Student: How does a binder grip a site where acidic and basic side chains lie among small greasy patches, mostly on strands and loops? The target is a YtkA-like domain-containing protein from Methylocystis, possibly just one domain of it, and the binder is a nanobody.

Target sequence: MPKKHMQLARGALLALLLFDAGQARAAIDDYTFELVQSALKRGQGVIDVRLIHKPDGKLVSDAVIFAIRLDMAPDGMEAMTSAIESTRASQPGLYRFKVDLTDEGRWRVSLAAKLQGEIGTLQNRLVFRVTR

Starting nanobody: QVQLQESGGGLVQPGGSLRLSCAASGSISRFSRMGWYRQDPGKGRELVALIFHDGGTHYAGSVKGRFTISRDNAKNTVYLEMSSLKPEDTAVYYCNAVPFNTSDPDYQFWGQGTQVTVSS

Co-folded model of the target and the binder:
């Protein structure tokens, strides 16, 4: 295998990556999760998120959220986690989770999702306040 | 029911500047996001800019670097600062707000729109 072929492939890939870096950020970067609740009470509760396609403001209802974590990292207590589990949402375009919010303070929900027809993983961290 | 009232549109020369305002009839802290959309005759609305409750922003590629969205919670107002205006920016500009604490994904508020015309 001539080494010139591999260098040309690397050069072409680098050029594509440079152009893609300037333009290719649109696909997965056009989406974001948004919390529905502005605040929550301590104890058992529900959080809802919307998945938004920002260019048109429309909700995306066919994503697969495959990883989720609930912790108190915003208050410096990342090891303080609590139960979170997916459940059926009441409306299309919402993703619902049952949560157990054990302490007052700032909590973070971290989400990873695959979107239909998109390459890559959408990751978001959403912060909210828990009060008594 | 929240009302959104846009102002600040008008006629401006290419390269000029305008500031749009969107005054809400209640506290804007109740919205998970607000934004500006624009519409040419016979076309759908397209996003111009978003501002999220946490202060994060997003801009359409065609306006990034020329337009700035901001808000003043004390005045319950969101702004769109527009500079280096081009004829292609001519449109009706609409304010949009999406509230927290609703299970209806279509529950959103829209203003009546303000005309921006960029012409020699």
């Amino acid at each position: 295998m001539p080494k010139k072929h591999m260098q040309l492939a690397r050069g072409a890939l680098l050029a594509l990556l440079l152009f893609d870096a300037g333009q290719a950020r649109a696909a997965i970067d056009d989406y974001t999760f948004e919390l529905v609740q502005s605040a929550l009470k301590r104890g058992q509760g529900v959080i809802d998120v919307r998945l938004i396609h920002k260019p048109d403001g429309k909700l995306v209802s066919d994503a697969v959220i495959f990883a989720i974590r609930l912790d108190m990292a915003p208050d410096g207590m990342e090891a303080m986690t609590s139960a979170i589990e997916s459940t059926r949402a009441s409306q299309p375009g919402l993703y619902r989770f049952k949560v157990d919010l054990t302490d007052e303070g700032r909590w973070r929900v971290s989400l990873a999702a695959k979107l239909q027809g998109e390459i890559g993983t959408l990751q978001n961290r959403l912060v909210f306040r828990v009060t008594r | 029911q929240v009302q959104l009232q846009e102002s600040g549109g008008g006629l401006v020369q290419p390269g000029g500047s305008l500031r749009l305002s969107c005054a809400a009839s209640g506290s804007i802290s109740r919205f998970s996001r607000m934004g500006w959309y624009r519409q040419d005759p016979g076309k759908g609305r397209e996003l111009v800019a978003l501002i999220f409750h946490d202060g994060g922003t997003h801009y359409a590629g065609s306006v990034k670097g020329r337009f700035t969205i901001s808000r003043d919670n004390a005045k319950n107002t969101v702004y769109l600062e527009m500079s280096s205006l081009k004829p292609e920016d001519t449109a009706v500009y609409y304010c949009n707000a999406v509230p927290f604490n609703t299970s209806d994904p279509d529950y959103q508020f829209w203003g009546q729109g303000t005309q921006v015309t960029v012409s020699s």

Tutor: It has to suit the charges, cover the greasy patches and find partners for any polar groups it buries. The structures and outcomes here are all computed, with no experiment behind them. Numbering is sequential along each chain, rather than by an antibody scheme. Each variant is compared with the incumbent, the best design so far.

Student: What about the binder's glycine 56 to serine? This CDR2 glycine has no lasting contact with the target.

Tutor: The variant ranks worse, and its position on the target is uncertain. Contacts don't explain this, though the loop may need glycine's backbone freedom.

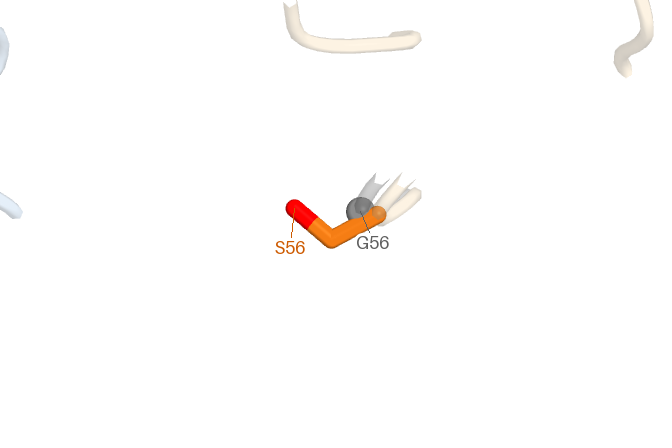
Glycine 56 to serine, with the old residue gray and the new orange; target residues are blue in close-ups, but none is near enough here. Only one of the repeated predictions is pictured each time, with dashes for its possible hydrogen bonds; the text goes by what most predictions agree on, which may be fewer bonds.

Student: And asparagine 101 to serine, in CDR3? Asn101 pairs backbone to backbone with the target's Val36 and hydrogen-bonds to both the backbone and side chain of its Ser38.

Tutor: Predicted affinity falls sharply, and no reliable pose emerges. Serine may be too short to reproduce the bonds to Ser38.

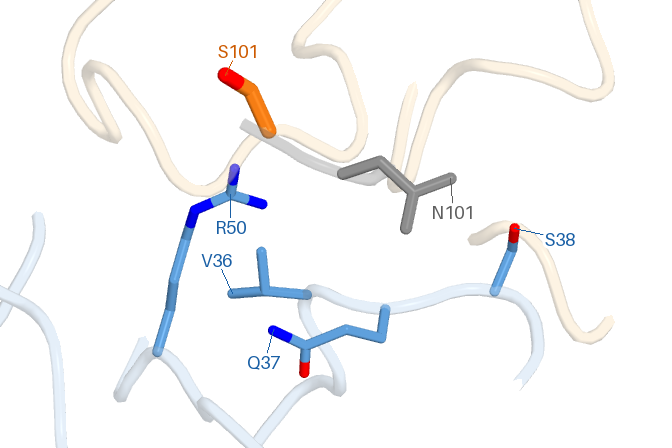
Asparagine 101 to serine, with the target's Val36, Gln37, Ser38 and Arg50.

Student: Suppose we combine asparagine 101 to aspartate, threonine 102 to serine and proline 105 to isoleucine. Besides Asn101's bonds, Thr102 grazes the target's Val36 and Arg50, and Pro105 rests on its Leu59 and Gln91.

Tutor: Together they are predicted to weaken binding. The new contacts can't be read with confidence, and this variant cannot assign blame to one mutation.

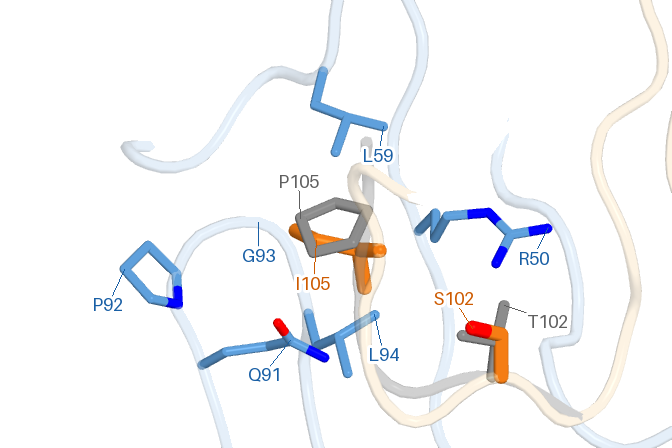
Proline 105 to isoleucine and threonine 102 to serine, with target residues including Arg50, Leu59 and Gln91.

Student: What if that lightly touching residue changes alone, threonine 102 to proline?

Tutor: That ranks worse, without a settled pose. Proline restricts the backbone and removes its amide hydrogen, either of which could disturb the neighbouring bonds to the target.

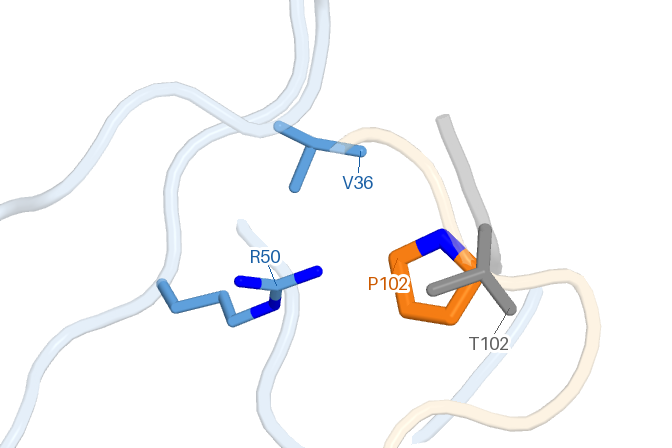
Threonine 102 to proline, beside the target's Val36 and Arg50.

Student: Consider leucine 50 to isoleucine, proline 99 to leucine and asparagine 101 to tyrosine. The binder's Leu50 lies against the target's Lys54, Pro99's backbone bonds to the target's Arg50, and Asn101 holds its Val36 and Ser38.

Tutor: Predicted affinity drops steeply, and the docking is unresolved. Tyrosine may crowd the backbone pairing, but the other mutations could matter as much.

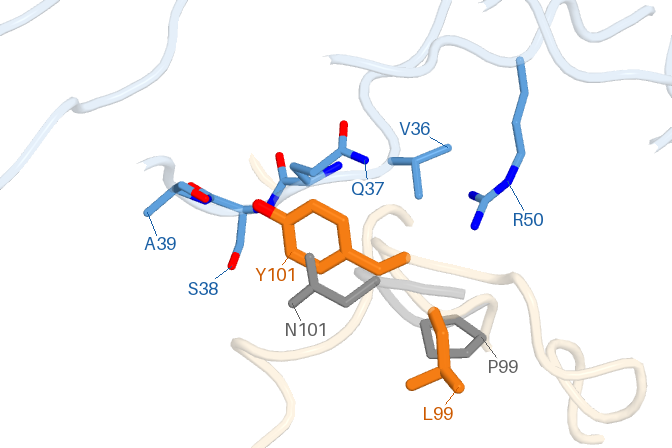
Asparagine 101 to tyrosine and proline 99 to leucine, with target residues including Val36, Ser38 and Arg50.

Student: How about arginine 33 to tyrosine, in CDR1? Arg33 lies against the target's Glu34 and Ile52 and forms a salt bridge with Glu34, but it is also near the target's like-charged Arg50.

Tutor: The variant ranks far worse, with no dependable placement. Tyrosine cannot make the salt bridge, which probably outweighs any repulsion from Arg50.

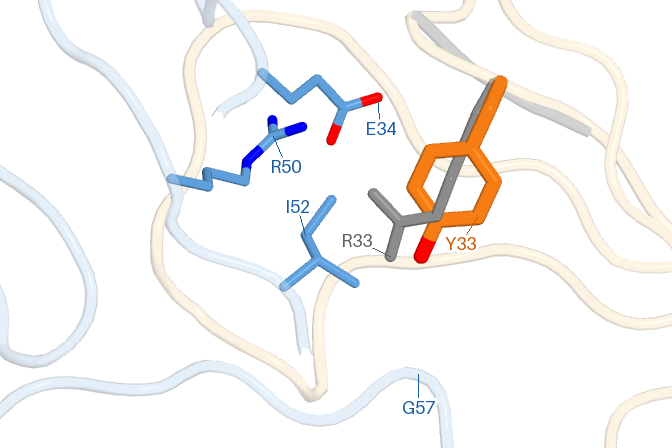
Arginine 33 to tyrosine, with the target's Glu34, Arg50, Ile52 and Gly57.

Student: What happens with aspartate 104 to glutamine? Asp104 only brushes the target's Gln91.

Tutor: Predicted affinity rises, and this becomes the incumbent. Gln104 touches Gln91 just as lightly, and the binder's Pro99 loses its bond to the target's Arg50, so contacts don't account for the gain. Shedding a negative charge may help.

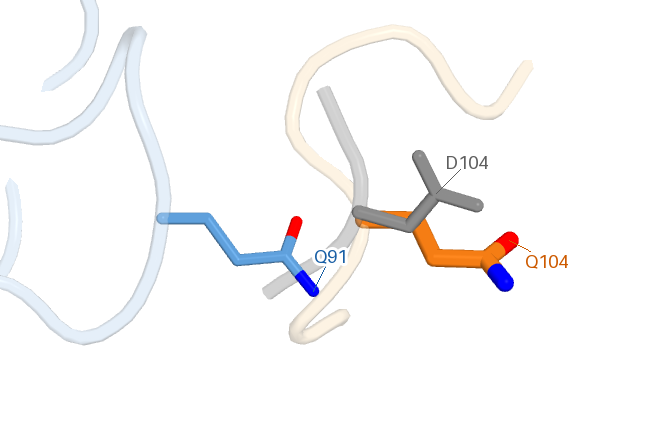
Aspartate 104 to glutamine, near the target's Gln91.

Student: With Gln104 in place, what about asparagine 101 to aspartate alone? Asn101 still bonds to the target's Val36 and Ser38.

Tutor: It is predicted to weaken binding greatly, leaving the pose in doubt. Aspartate has a similar shape but lacks the side-chain hydrogen donor, which the arrangement at Ser38 may require.

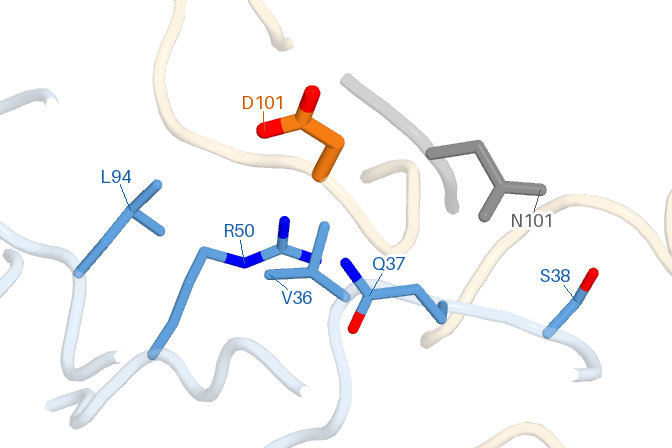
Asparagine 101 to aspartate, with target residues including Val36, Gln37 and Ser38.

Student: Take threonine 102 to serine, serine 103 to glycine and aspartate 106 to tyrosine. Thr102 skims the target's Val36 and Arg50, Ser103 has a backbone hydrogen bond with its Gln91, and Asp106 just reaches its Leu59.

Tutor: This ranks far better and takes over as incumbent. Tyr106 lies against the target's Arg50 and Leu59 and hydrogen-bonds to the backbone of its Gly57. Ser102 grazes Val36, while Gly103 makes no lasting contact. Elsewhere, the binder's Pro99 regains its bond to Arg50, its Ser32 lets go of the target's Glu34, and its Asn101 loses the bond to Ser38's backbone. An aromatic ring suits both arginine's flat charged group and leucine's hydrocarbon, so Tyr106 is a plausible contributor, but no variant isolates it.

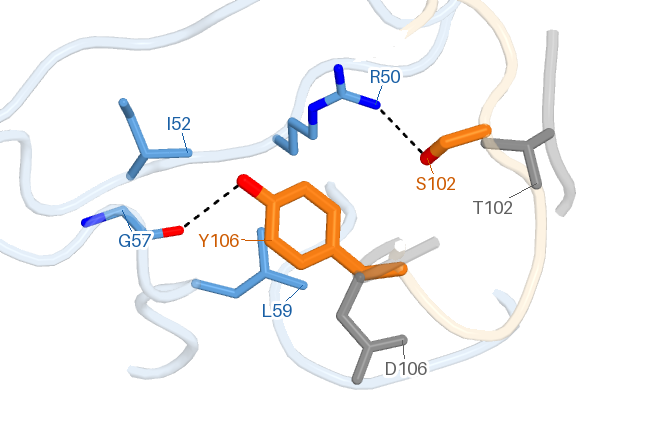
Aspartate 106 to tyrosine and threonine 102 to serine, with the target's Arg50, Ile52, Gly57 and Leu59.

Student: And proline 105 to isoleucine? In this incumbent, Pro105 has no steady hold on the target.

Tutor: Predicted affinity falls a long way, and the pose becomes unreliable. No direct contact explains that; proline's ring may hold CDR3 in shape.

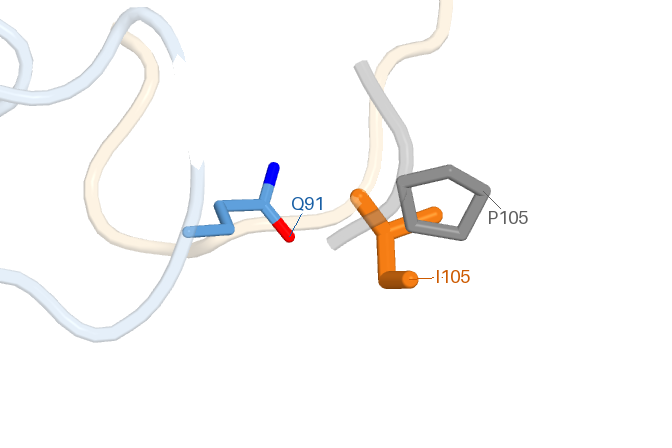
Proline 105 to isoleucine, near the target's Gln91.

Student: How does asparagine 101 to aspartate fare in this loop? Asn101's only steady contact is now the backbone pairing with the target's Val36.

Tutor: It ranks about the same, and the incumbent stays. Asp101 keeps that pairing. With the Ser38 bonds already gone, the side-chain amide probably matters less, so the same mutation can fare differently when its neighbours change.

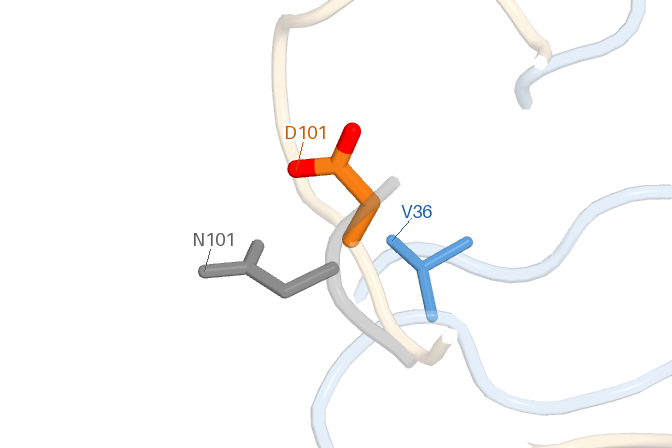
Asparagine 101 to aspartate, beside the target's Val36.

Student: What about glutamine 104 to tyrosine? Gln104 makes only glancing contact with the target's Gln91.

Tutor: The mutation is predicted to strengthen binding, giving a new incumbent. Tyr104 settles against the target's Val36 and Leu94 and hydrogen-bonds to its Asp48. The binder's Ser102 also gains a backbone bond to the target's Arg50. The ring likely covers a greasy patch while the hydroxyl satisfies the acid beside it, a combination that neither aspartate nor glutamine achieves here.

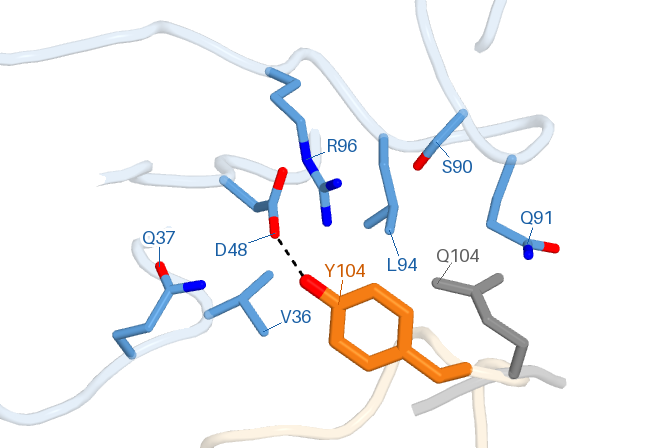
Glutamine 104 to tyrosine, with target residues including Val36, Asp48 and Leu94.

Student: Suppose we make valine 98 to tryptophan, asparagine 101 to phenylalanine and glycine 103 to phenylalanine. Val98 grazes the target's Arg50, Asn101 pairs with its Val36, and Gly103 now brushes its Gln91 and Leu94.

Tutor: The combination ranks much worse, with no trustworthy complex. So much bulk may overfill the interface or reshape the loop, though the effects can't be separated.

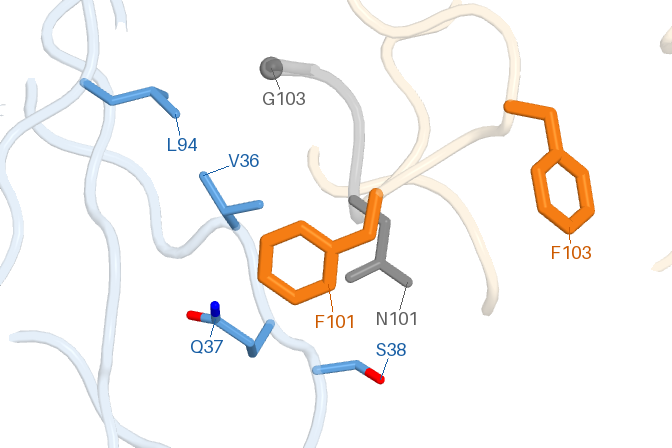
Asparagine 101 to phenylalanine and glycine 103 to phenylalanine, with the target's Val36, Gln37, Ser38 and Leu94.

Student: What does proline 105 to isoleucine do next to Tyr104? The proline still has no persistent target contact.

Tutor: Again predicted affinity falls sharply, and the placement is unclear. That fits a structural role for proline, perhaps orienting the tyrosines on either side.

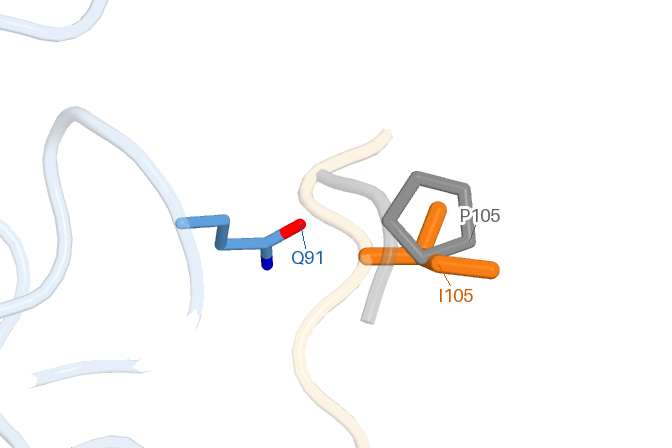
Proline 105 to isoleucine, with the target's Gln91.

Student: And asparagine 101 to aspartate, glycine 103 to serine and proline 105 to isoleucine together? Asn101 pairs with the target's Val36, Gly103 skims its Gln91 and Leu94, and Pro105 touches nothing consistently.

Tutor: They are predicted to weaken binding severely, with no clear pose. Ile105 alone costs heavily, so it could be explanation enough; we learn little about the others.

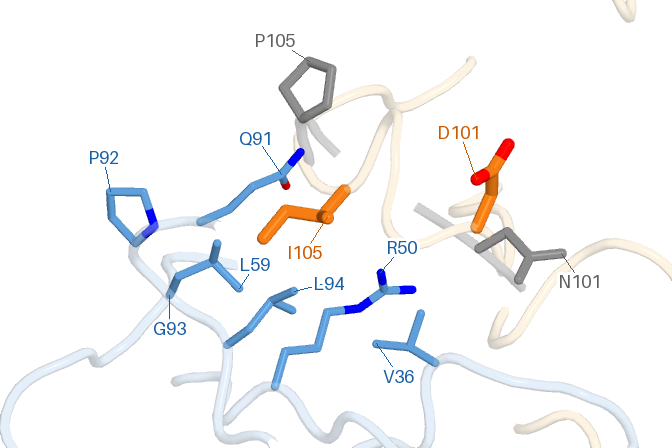
Proline 105 to isoleucine and asparagine 101 to aspartate, with target residues including Val36, Arg50 and Gln91.

Student: What about asparagine 101 to aspartate by itself on this incumbent, where Asn101 has that same backbone pairing?

Tutor: Predicted affinity is essentially unchanged, so Asn101 stays. Aspartate preserves the bond to the target's Val36, presumably because that bond uses only main-chain atoms.

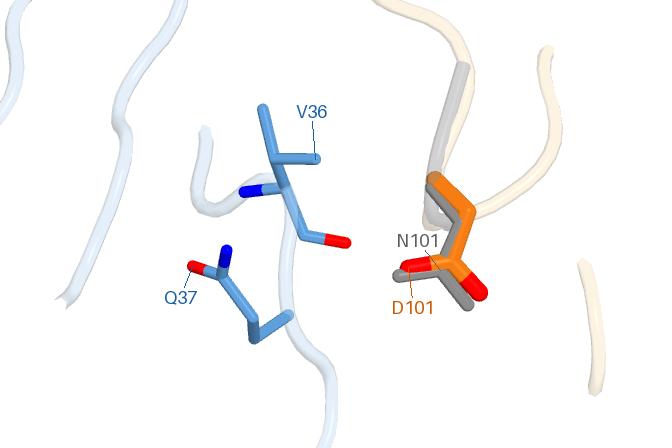
Asparagine 101 to aspartate, with the target's Val36 and Gln37.

Student: Consider proline 99 to tyrosine, glycine 103 to valine and tyrosine 106 to tryptophan. Pro99's backbone bonds to the target's Arg50, Gly103 brushes its Gln91 and Leu94, and Tyr106 meets its Arg50, Leu59 and Gly57.

Tutor: This variant ranks far worse and cannot be placed reliably. It gives up proline's rigidity, glycine's flexibility and tyrosine's hydroxyl at once, and any of those losses might be responsible.

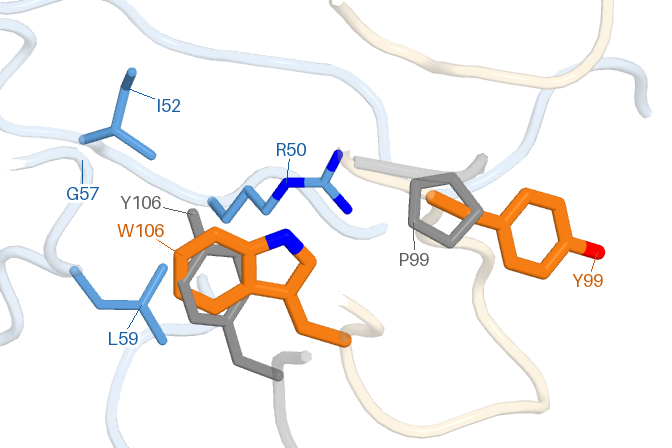
Tyrosine 106 to tryptophan and proline 99 to tyrosine, with the target's Arg50, Ile52, Gly57 and Leu59.

Student: How does arginine 33 to tyrosine fare with this CDR3? Arg33 still bridges to the target's Glu34 and lies against its Ile52, close to its Arg50.

Tutor: Predicted affinity drops steeply here too, and the pose is uncertain. The added CDR3 contacts apparently cannot make up for the salt bridge.

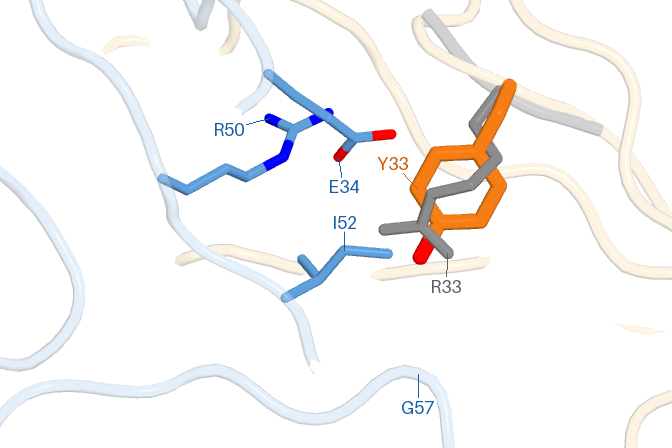
Arginine 33 to tyrosine, among the target's Glu34, Arg50, Ile52 and Gly57.

Student: Which design comes out best overall?

Tutor: The incumbent carrying threonine 102 to serine, serine 103 to glycine, aspartate 104 to tyrosine and aspartate 106 to tyrosine. It ranks far better than the start, and its interface is predicted with confidence.

Final nanobody: QVQLQESGGGLVQPGGSLRLSCAASGSISRFSRMGWYRQDPGKGRELVALIFHDGGTHYAGSVKGRFTISRDNAKNTVYLEMSSLKPEDTAVYYCNAVPFNSGYPYYQFWGQGTQVTVSS

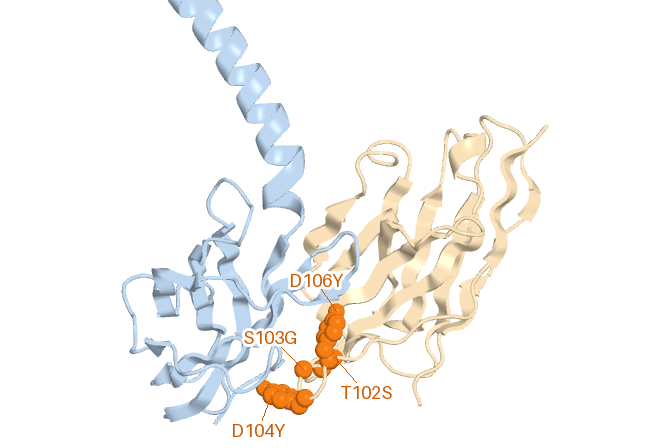
The final complex, with the target pale blue, the binder pale orange and the side chains that differ from the start as orange spheres.

Student: So what does this target want from a binder?

Tutor: The predictions favor a positive charge at binder position 33, where arginine pairs with the target's Glu34. They favor tyrosine at 104, with its ring on the target's Val36 and Leu94 and its hydroxyl at Asp48. Tyrosine also appears to suit 106, meeting the target's Arg50, Leu59 and Gly57, though that evidence comes from a combined change.

The CDR3 backbone matters too: binder positions 99 and 102 bond to the target's Arg50, and 101 to its Val36. Asparagine is the safer choice at 101, since aspartate is tolerated only in the remodelled loop.

Around this core, the binder's Tyr37, Leu47, Leu50 and His58 meet the target's Lys54 to Asp56 loop. The binder's Phe52 covers the target's Thr32 and Glu34, its Phe100 rests on Gln37 and Ser38, and its Ser32 bonds to Arg50. None of these is tested alone.

The predictions argue against trading the binder's Arg33 for tyrosine, putting proline at 102, or loading positions 98 to 103 with several bulky side chains. They also favor keeping the binder's Gly56 and Pro105, which make no steady contact but probably shape the loops that do.